Fitting a minibinder to a helical WXG100 protein

A largely helical surface poses an awkward chemical problem. Its oily and aromatic side chains lie among polar and charged ones, so a binder must cover the former without burying the latter unpartnered. The target here is a WXG100 family type VII secretion target from Oscillospiraceae, and the binder has 91 residues.

Target sequence: MAYYQSNPVRVHIARLQSAAKQMRVQAGEYRRTGKQLFSTVSLARGWEGSDAEAFRSQLKGFEDDVEKMAKLMESYSEFLDKAAQAYRQAQDTAVQQARNLWR

Starting binder: MKKKTKKEKKKELVEEAAPLIDKLIEIENKVAELAESASPDFPPEQFFIPSGDSGVYVEIYVNKNGRLVMLFSDNSLSNLGKEVLKKIEKI

Predicted complex (target, then binder):
């Protein structure tokens, strides 16, 4: 079967780290924007009464869902960082094995 | 200063909320793009985060092309934004 040339592992690691960093920024923006939405809708600008109270009760679930979504984005970012670390460790192991062969 | 009806207050609320909902959708789309762009840089290993079991969760898997894909439940990220809009419209 076909044999492969070496891949530039260092490039892959940098892309993982860049995506992780950008995703953390997006998670923070998501959380902030969701809080603004909840605050805007919850206050209803002087809207009062039983219909406003019912609406605010429904919105409690939204606030939790927004936070869970932001945490999932953060968890994926952490996953990307761990993948980059694992890939770096595999690269370091391969280099050390090659050095042992040639010493 | 005119006194506003409940209908006018609801309309103003929707108008203020809409750009925030659009921003949430934009962020969801950006996150999906970041996840997809990162997948060629992975080994094709099973770096899976267990899916949540709340009303919103994510599945992360390696697709047929060996790319890491983030999938937010069978609902897209845009579907979450649509559900928020539906709830606001029910007021």
């Amino acid at each position: 079967m076909a044999y492969y040339q070496s891949n530039p592992v260092r490039v892959h690691i940098a892309r993982l780290q860049s995506a992780a960093k950008q995703m953390r920024v997006q998670a923070g923006e998501y959380r902030r924007t969701g809080k603004q939405l909840f605050s805007t809708v919850s206050l209803a600008r002087g809207w009062e009464g039983s219909d406003a109270e019912a609406f605010r009760s429904q919105l409690k679930g939204f606030e939790d869902d927004v936070e869970k979504m932001a945490k999932l984005m953060e968890s994926y970012s952490e996953f990307l960082d761990k993948a980059a670390q694992a890939y770096r460790q595999a690269q370091d192991t391969a280099v050390q094995q090659a050095r042992n062969l040639w010493r | 200063m005119k006194k506003k009806t409940k209908k006018e207050k609801k309309k103003e609320l929707v108008e203020e909320a809409a750009p925030l909902i659009d921003k949430l959708i934009e962020i969801e789309n950006k996150v999906a793009e970041l996840a997809e762009s990162a997948s060629p840089d992975f080994p094709p290993e099973q770096f899976f985060i267990p899916s949540g079991d709340s009303g919103v969760y994510v599945e992360i898997y390696v697709n047929k092309n060996g790319r890491l894909v983030m999938l937010f439940s069978d609902n897209s990220l845009s579907n979450l934004g649509k559900e928020v809009l539906k709830k606001i419209e029910k007021i």

Every structure and every effect on binding described here comes from computation, with no experiment behind it. Each mutant is built on the best design so far, the incumbent, and compared with it. Binder residues are given by position, while names such as Y76 always belong to the target.

Does V to L at position 56, where a loop valine rests against D65, disrupt association with the target? No, predicted association is essentially unaffected. The leucine only grazes L72, so its extra carbon seems to find little to cover in this pose. The starting design remains the incumbent.

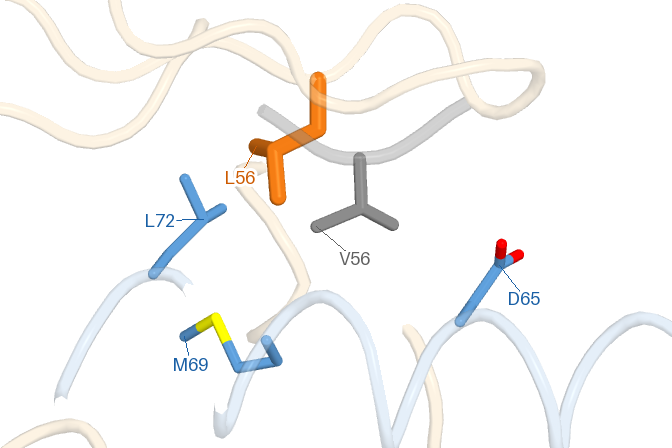
V to L at position 56 near D65, M69 and L72, with the old side chain gray, the new one orange and target residues blue. In every panel, a dashed line is a polar contact in that particular model; the description keeps to bonds found in a majority of the models.

The lysine at position 30, in the first helix, lies against Q26. Would ordering K to R there give us a better binder? No, the prediction is an equivalent one. Arginine adds a hydrogen bond to Q26 and a salt bridge with E29, but such bonds may barely repay the water they displace. The lysine stays.

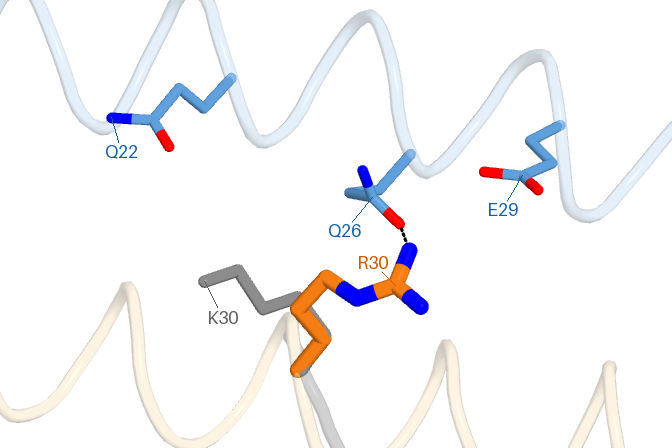
K to R at position 30, with Q22, Q26 and E29.

Is binding lost with L to G at position 20, F to L at position 42 and K to E at position 87? The leucine covers T33, Q36 and L37, the loop phenylalanine covers L16, F79, L80 and A83, and the lysine brushes F55. Yes, predicted binding declines, and the mutant is dropped. Glycine hardly reaches T33, the new leucine keeps only L16 and F79, and glutamate meets Q58. Lost nonpolar contact is a plausible cause, though no single mutation can be blamed.

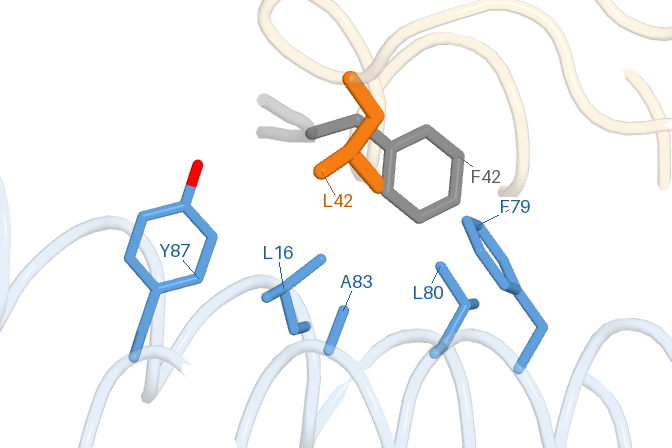
F to L at position 42, with the old binder overlaid on the new pose, near L16, F79, L80, A83 and Y87.

Now take L to A at position 24, V to L at position 84 and I to S at position 91. The old residues touch, respectively, Y30, T33 and G34; F62; and W47 and F55. Is it true that this mutant and the incumbent bind about equally? It is false: the mutant is predicted to bind better and becomes the incumbent. Alanine only skims Y30 and T33, leucine 84 reaches V41, W47 and F55, and serine hydrogen-bonds to W47. Less bulk in one place and more in another may seat the binder better, but the credit is shared.

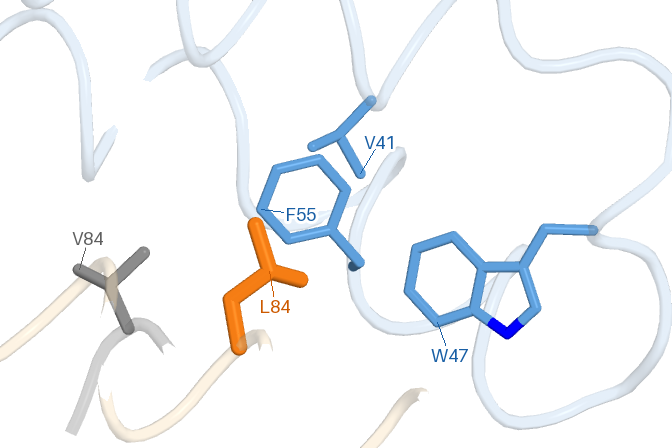
V to L at position 84, with the old binder overlaid on the new pose, near V41, W47 and F55.

What comes of P to E at position 19, R to E at position 67 and S to I at position 91, when only the serine has a steady contact, its bond to W47? A large reduction in predicted binding, so none is kept. Isoleucine touches W47 without that bond, and neither glutamate engages the target. The shift toward negative charge or a change in the binder's shape could matter as much as the lost bond.

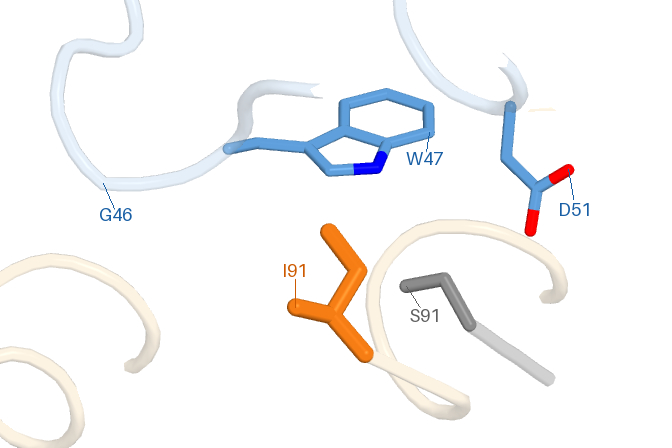
S to I at position 91, with G46, W47 and D51.

Would S to T at position 54, a loop site with no lasting target contact, be preferred over the incumbent? No, the incumbent is predicted to bind better and stays. Threonine makes no steady contact either, while leucine 77 loses F38. The local contacts do not explain the result.

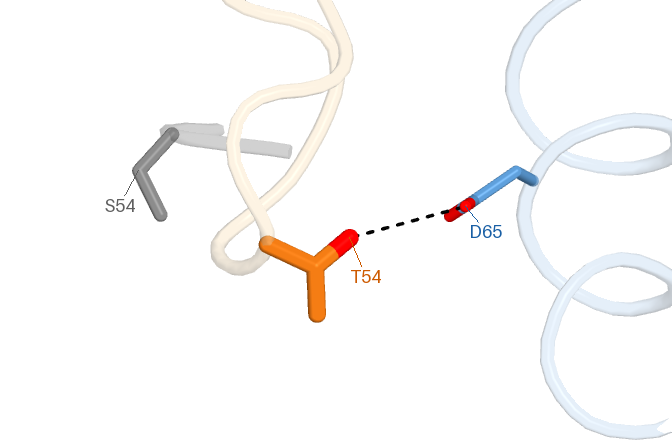
S to T at position 54, with the old binder overlaid on the new pose, near D65.

The alanine at position 35, in the first helix, sits against Y76. Does A to S disrupt association? No, association is predicted to be promoted, and this mutant takes over as incumbent. The residue still touches Y76 and now hydrogen-bonds to it through the binder's backbone. Proline 40 gains L16 and F79, and tyrosine 57 bonds to D65, which suggests a small resettling of the interface more than a direct role for the new hydroxyl.

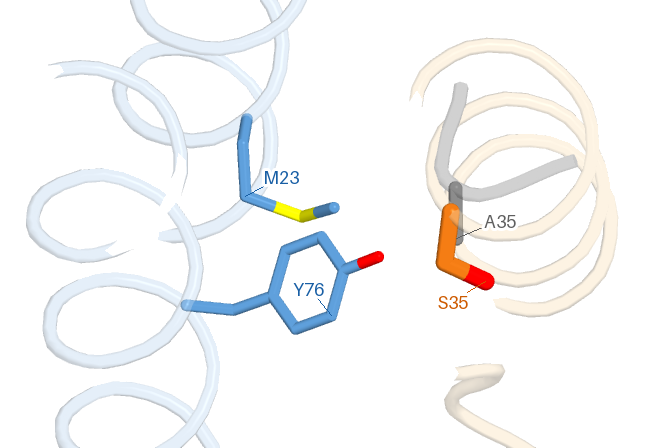
A to S at position 35, with M23 and Y76.

Would we get a better binder from L to K at position 34, S to M at position 51 and L to I at position 68? Leucine 34 covers A19, Q22 and M23, the serine grazes L72, and leucine 68, on a strand, meets Y76 and F79, with a backbone bond to Y76. No, the prediction is a far worse binder, and it is discarded. Lysine finds no steady partner, methionine only brushes D65 and M69, and isoleucine touches A19, Y76 and L80 without the backbone bond. Placing a charge over a mostly oily patch is one likely cost among several.

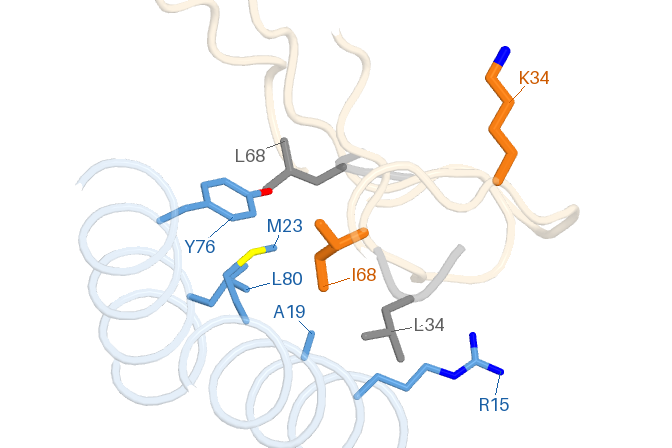
L to I at position 68 and L to K at position 34, with the old binder overlaid on the new pose, near R15, A19, M23, Y76 and L80.

Is binding lost with A to Y at position 24, where alanine only skims Y30 and T33? Yes, predicted binding falls sharply, and the alanine stays. Tyrosine looks busy, touching Y30, T33 and G34 and hydrogen-bonding to the backbones of Y30 and G34. Yet glutamate 28 loses its packing against Y30, and leucine 77 loses both T33 and its backbone bond to Y30. The ring probably takes up room that its neighbors use better.

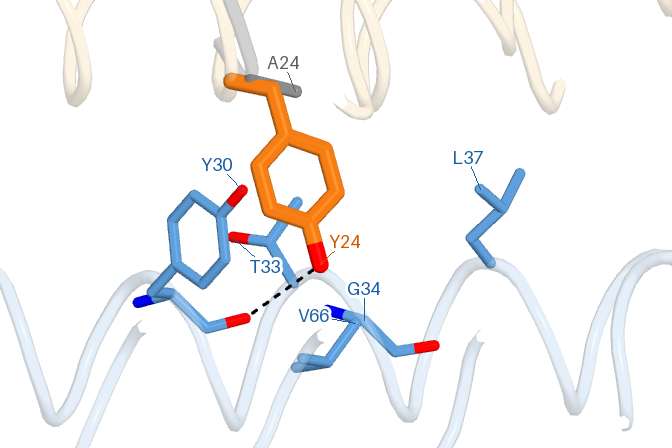
A to Y at position 24, with Y30, T33, G34, L37 and V66.

Consider L to Q at position 34, which covers A19, Q22 and M23, together with S to V at position 39, a loop residue just reaching Y76. Do mutant and incumbent bind about equally? No, the mutant is predicted to be far worse and is set aside. Its placement is too uncertain to read contacts from. Both polar replacements at position 34 appear in much poorer mutants, hinting that it needs a nonpolar residue, though neither is tested alone.

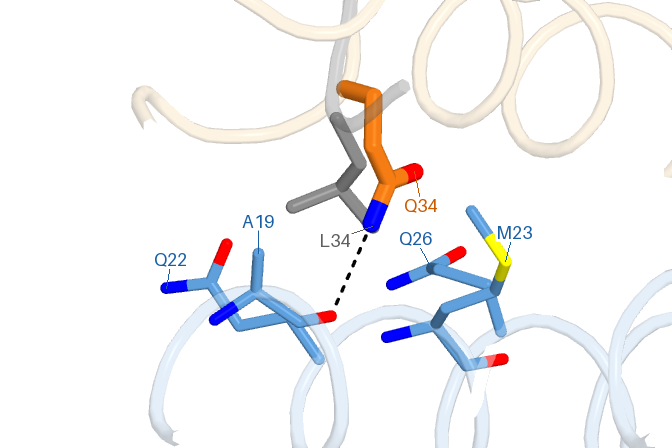
L to Q at position 34, with A19, Q22, M23 and Q26.

What follows from E to M at position 16, beside T40, and F to M at position 72, whose ring touches Y30, M69 and M73? A reduction in predicted binding, leaving the incumbent in place. Methionine 16 still meets T40, but methionine 72 keeps only M69. A flexible chain may fill this site less well than a broad ring, although either mutation could contribute.

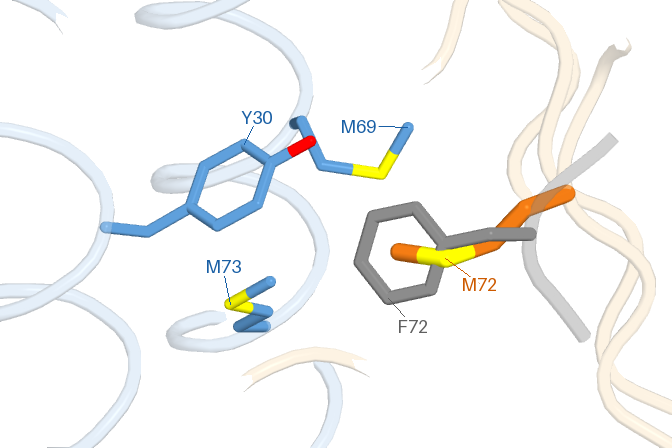
F to M at position 72, with Y30, M69 and M73.

Would K to Y at position 87, where the second helix now lays its lysine along W47 and F55, be preferred? No, the incumbent is expected to bind better and is retained. Tyrosine touches the same residues, so the contacts offer no clear explanation.

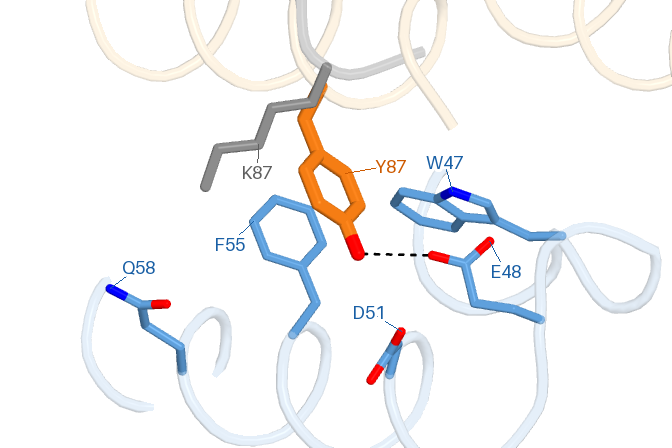
K to Y at position 87, with W47, E48, D51, F55 and Q58.

Does A to I at position 24 with K to R at position 87 disrupt association, given an alanine skimming Y30 and T33 and a lysine along W47 and F55? Yes, predicted association weakens, and both are dropped. Arginine keeps those aromatic contacts and adds a salt bridge with D51. Isoleucine meets T33, while leucine 77 loses T33, G34 and its bond to Y30. The echo of tyrosine at position 24 suggests crowding, without clearing the arginine.

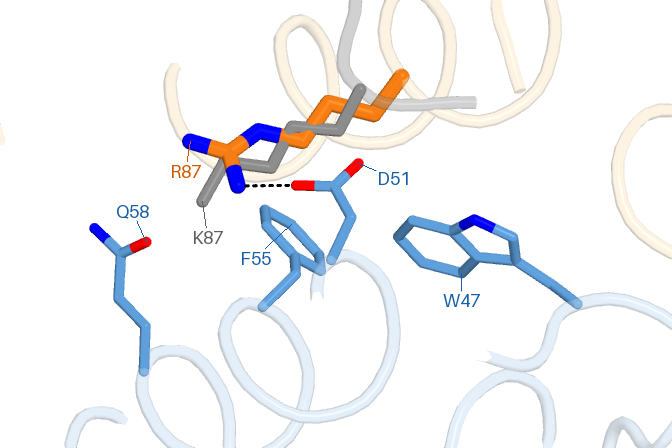
K to R at position 87, with W47, D51, F55 and Q58.

Leucine 20 covers T33, Q36 and L37, and tyrosine 57, in a loop, touches D65 and M69 and hydrogen-bonds to D65. Would L to Y at position 20 with Y to F at position 57 give a better binder? No, the modelled binder is equivalent, so the incumbent stands. The new tyrosine keeps Q36 and L37, and phenylalanine keeps D65 and M69 without the hydrogen bond. That bond seems dispensable, unless the mutations offset each other.

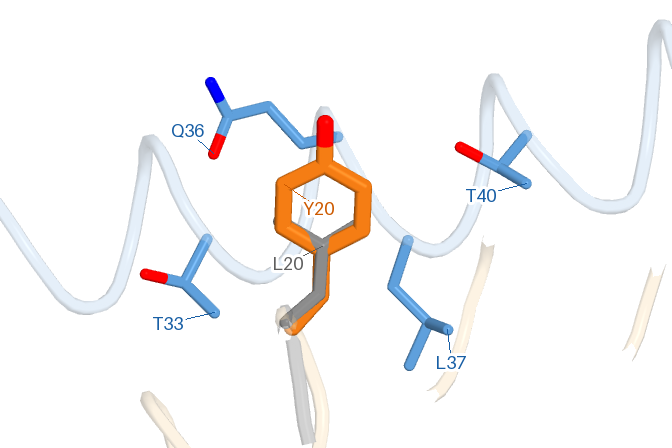
L to Y at position 20, with T33, Q36, L37 and T40.

Is binding lost with P to I at position 50 and V to L at position 56, neither of which now holds a steady target contact? No, predicted binding is gained, and this mutant becomes the incumbent. Isoleucine makes no lasting contact, but leucine reaches F62 and D65. The backbones of positions 53 and 56 bond to D65 as tyrosine 57 lets go. Since this leucine was neutral in the starting design, removing the strand's proline, or the intervening mutations, may let the loop settle differently.

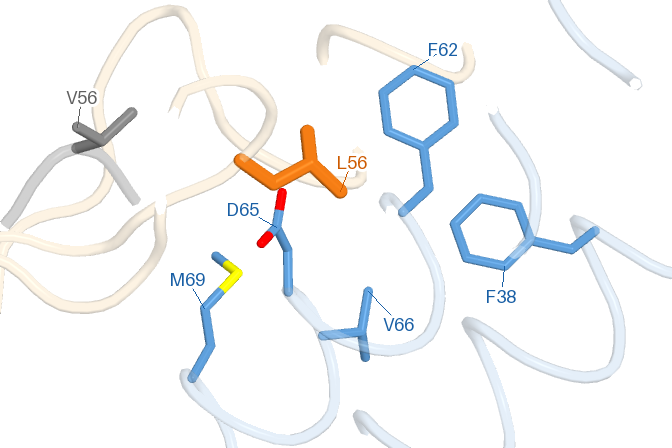
V to L at position 56, with the old binder overlaid on the new pose, near F38, F62, D65, V66 and M69.

Is it true that I to L at position 49, a strand residue now without a steady target contact, leaves binding about equal? It is, according to the prediction. Leucine makes no such contact either, as one might expect of a similar side chain in the same place. The isoleucine stays.

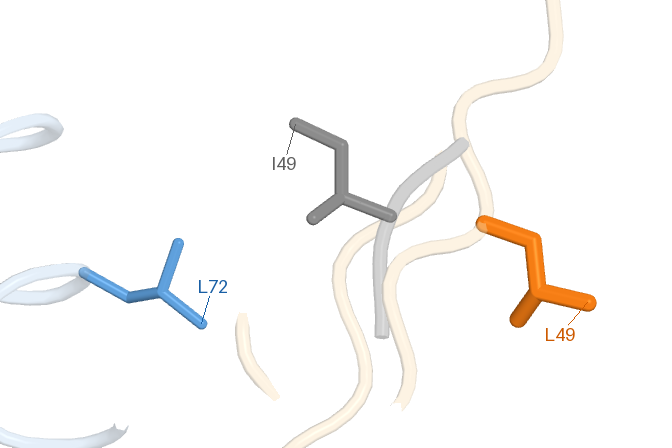
I to L at position 49, with L72.

What comes of L to Y at position 20 on its own, where leucine now touches Q36 and L37? No meaningful shift in predicted binding, so the leucine stays. Tyrosine meets the same residues, suggesting room for a ring but no reward for it.

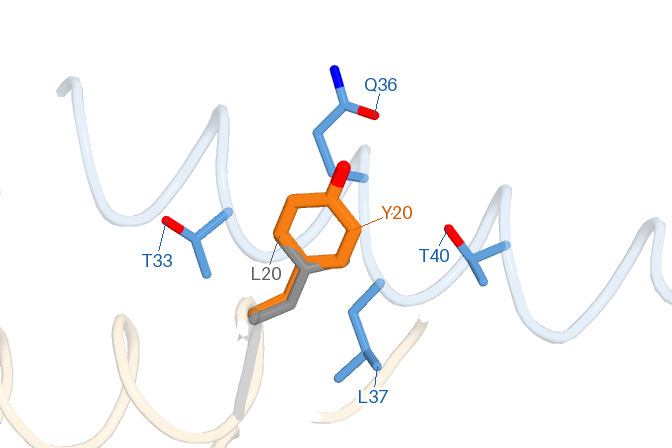
L to Y at position 20, with T33, Q36, L37 and T40.

The best design overall therefore carries alanine 24, serine 35, isoleucine 50, leucine 56, leucine 84 and serine 91. It is predicted to bind far better than the start, with a confidently modelled interface.

Final binder: MKKKTKKEKKKELVEEAAPLIDKAIEIENKVAELSESASPDFPPEQFFIISGDSGLYVEIYVNKNGRLVMLFSDNSLSNLGKELLKKIEKS

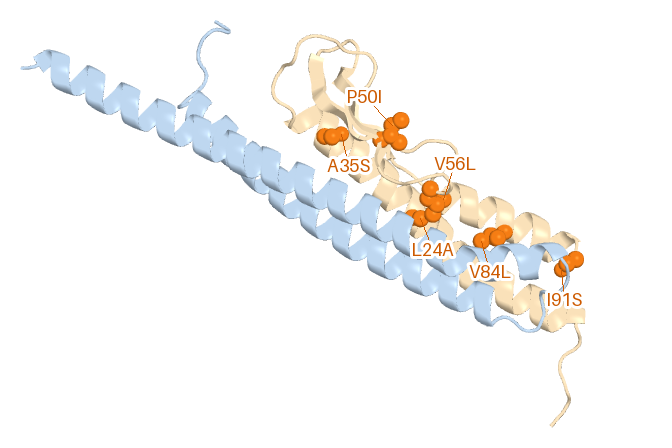
The final complex, with the target pale blue, the binder pale orange and side chains that differ from the start as orange spheres.

The predictions favor nonpolar coverage along the target's helices: leucine 34 over A19 and M23, phenylalanine 72 among Y30, M69 and M73, leucine 77 across Y30 to F38, leucine 56 at F62, and leucine 84 against W47 and F55. Hydrogen bonds from the binder's backbone accompany this packing, from serine 35 and leucine 68 to Y76, from position 77 to Y30, and from positions 53 and 56 to D65. Many of these preferences rest on combined mutations or modelled contacts, so they are less certain than those isolated by a single change.

The predictions also favor a small residue at position 24, serine at 54 and lysine at 87, while position 20 accepts leucine or tyrosine. They count against bulk at 24 and, more tentatively, against polar residues at 34 or trimming the side chains at 20, 42 and 72. Neither added salt bridge, to E29 or D51, comes with a predicted gain, so a new contact is best judged alongside whatever it displaces.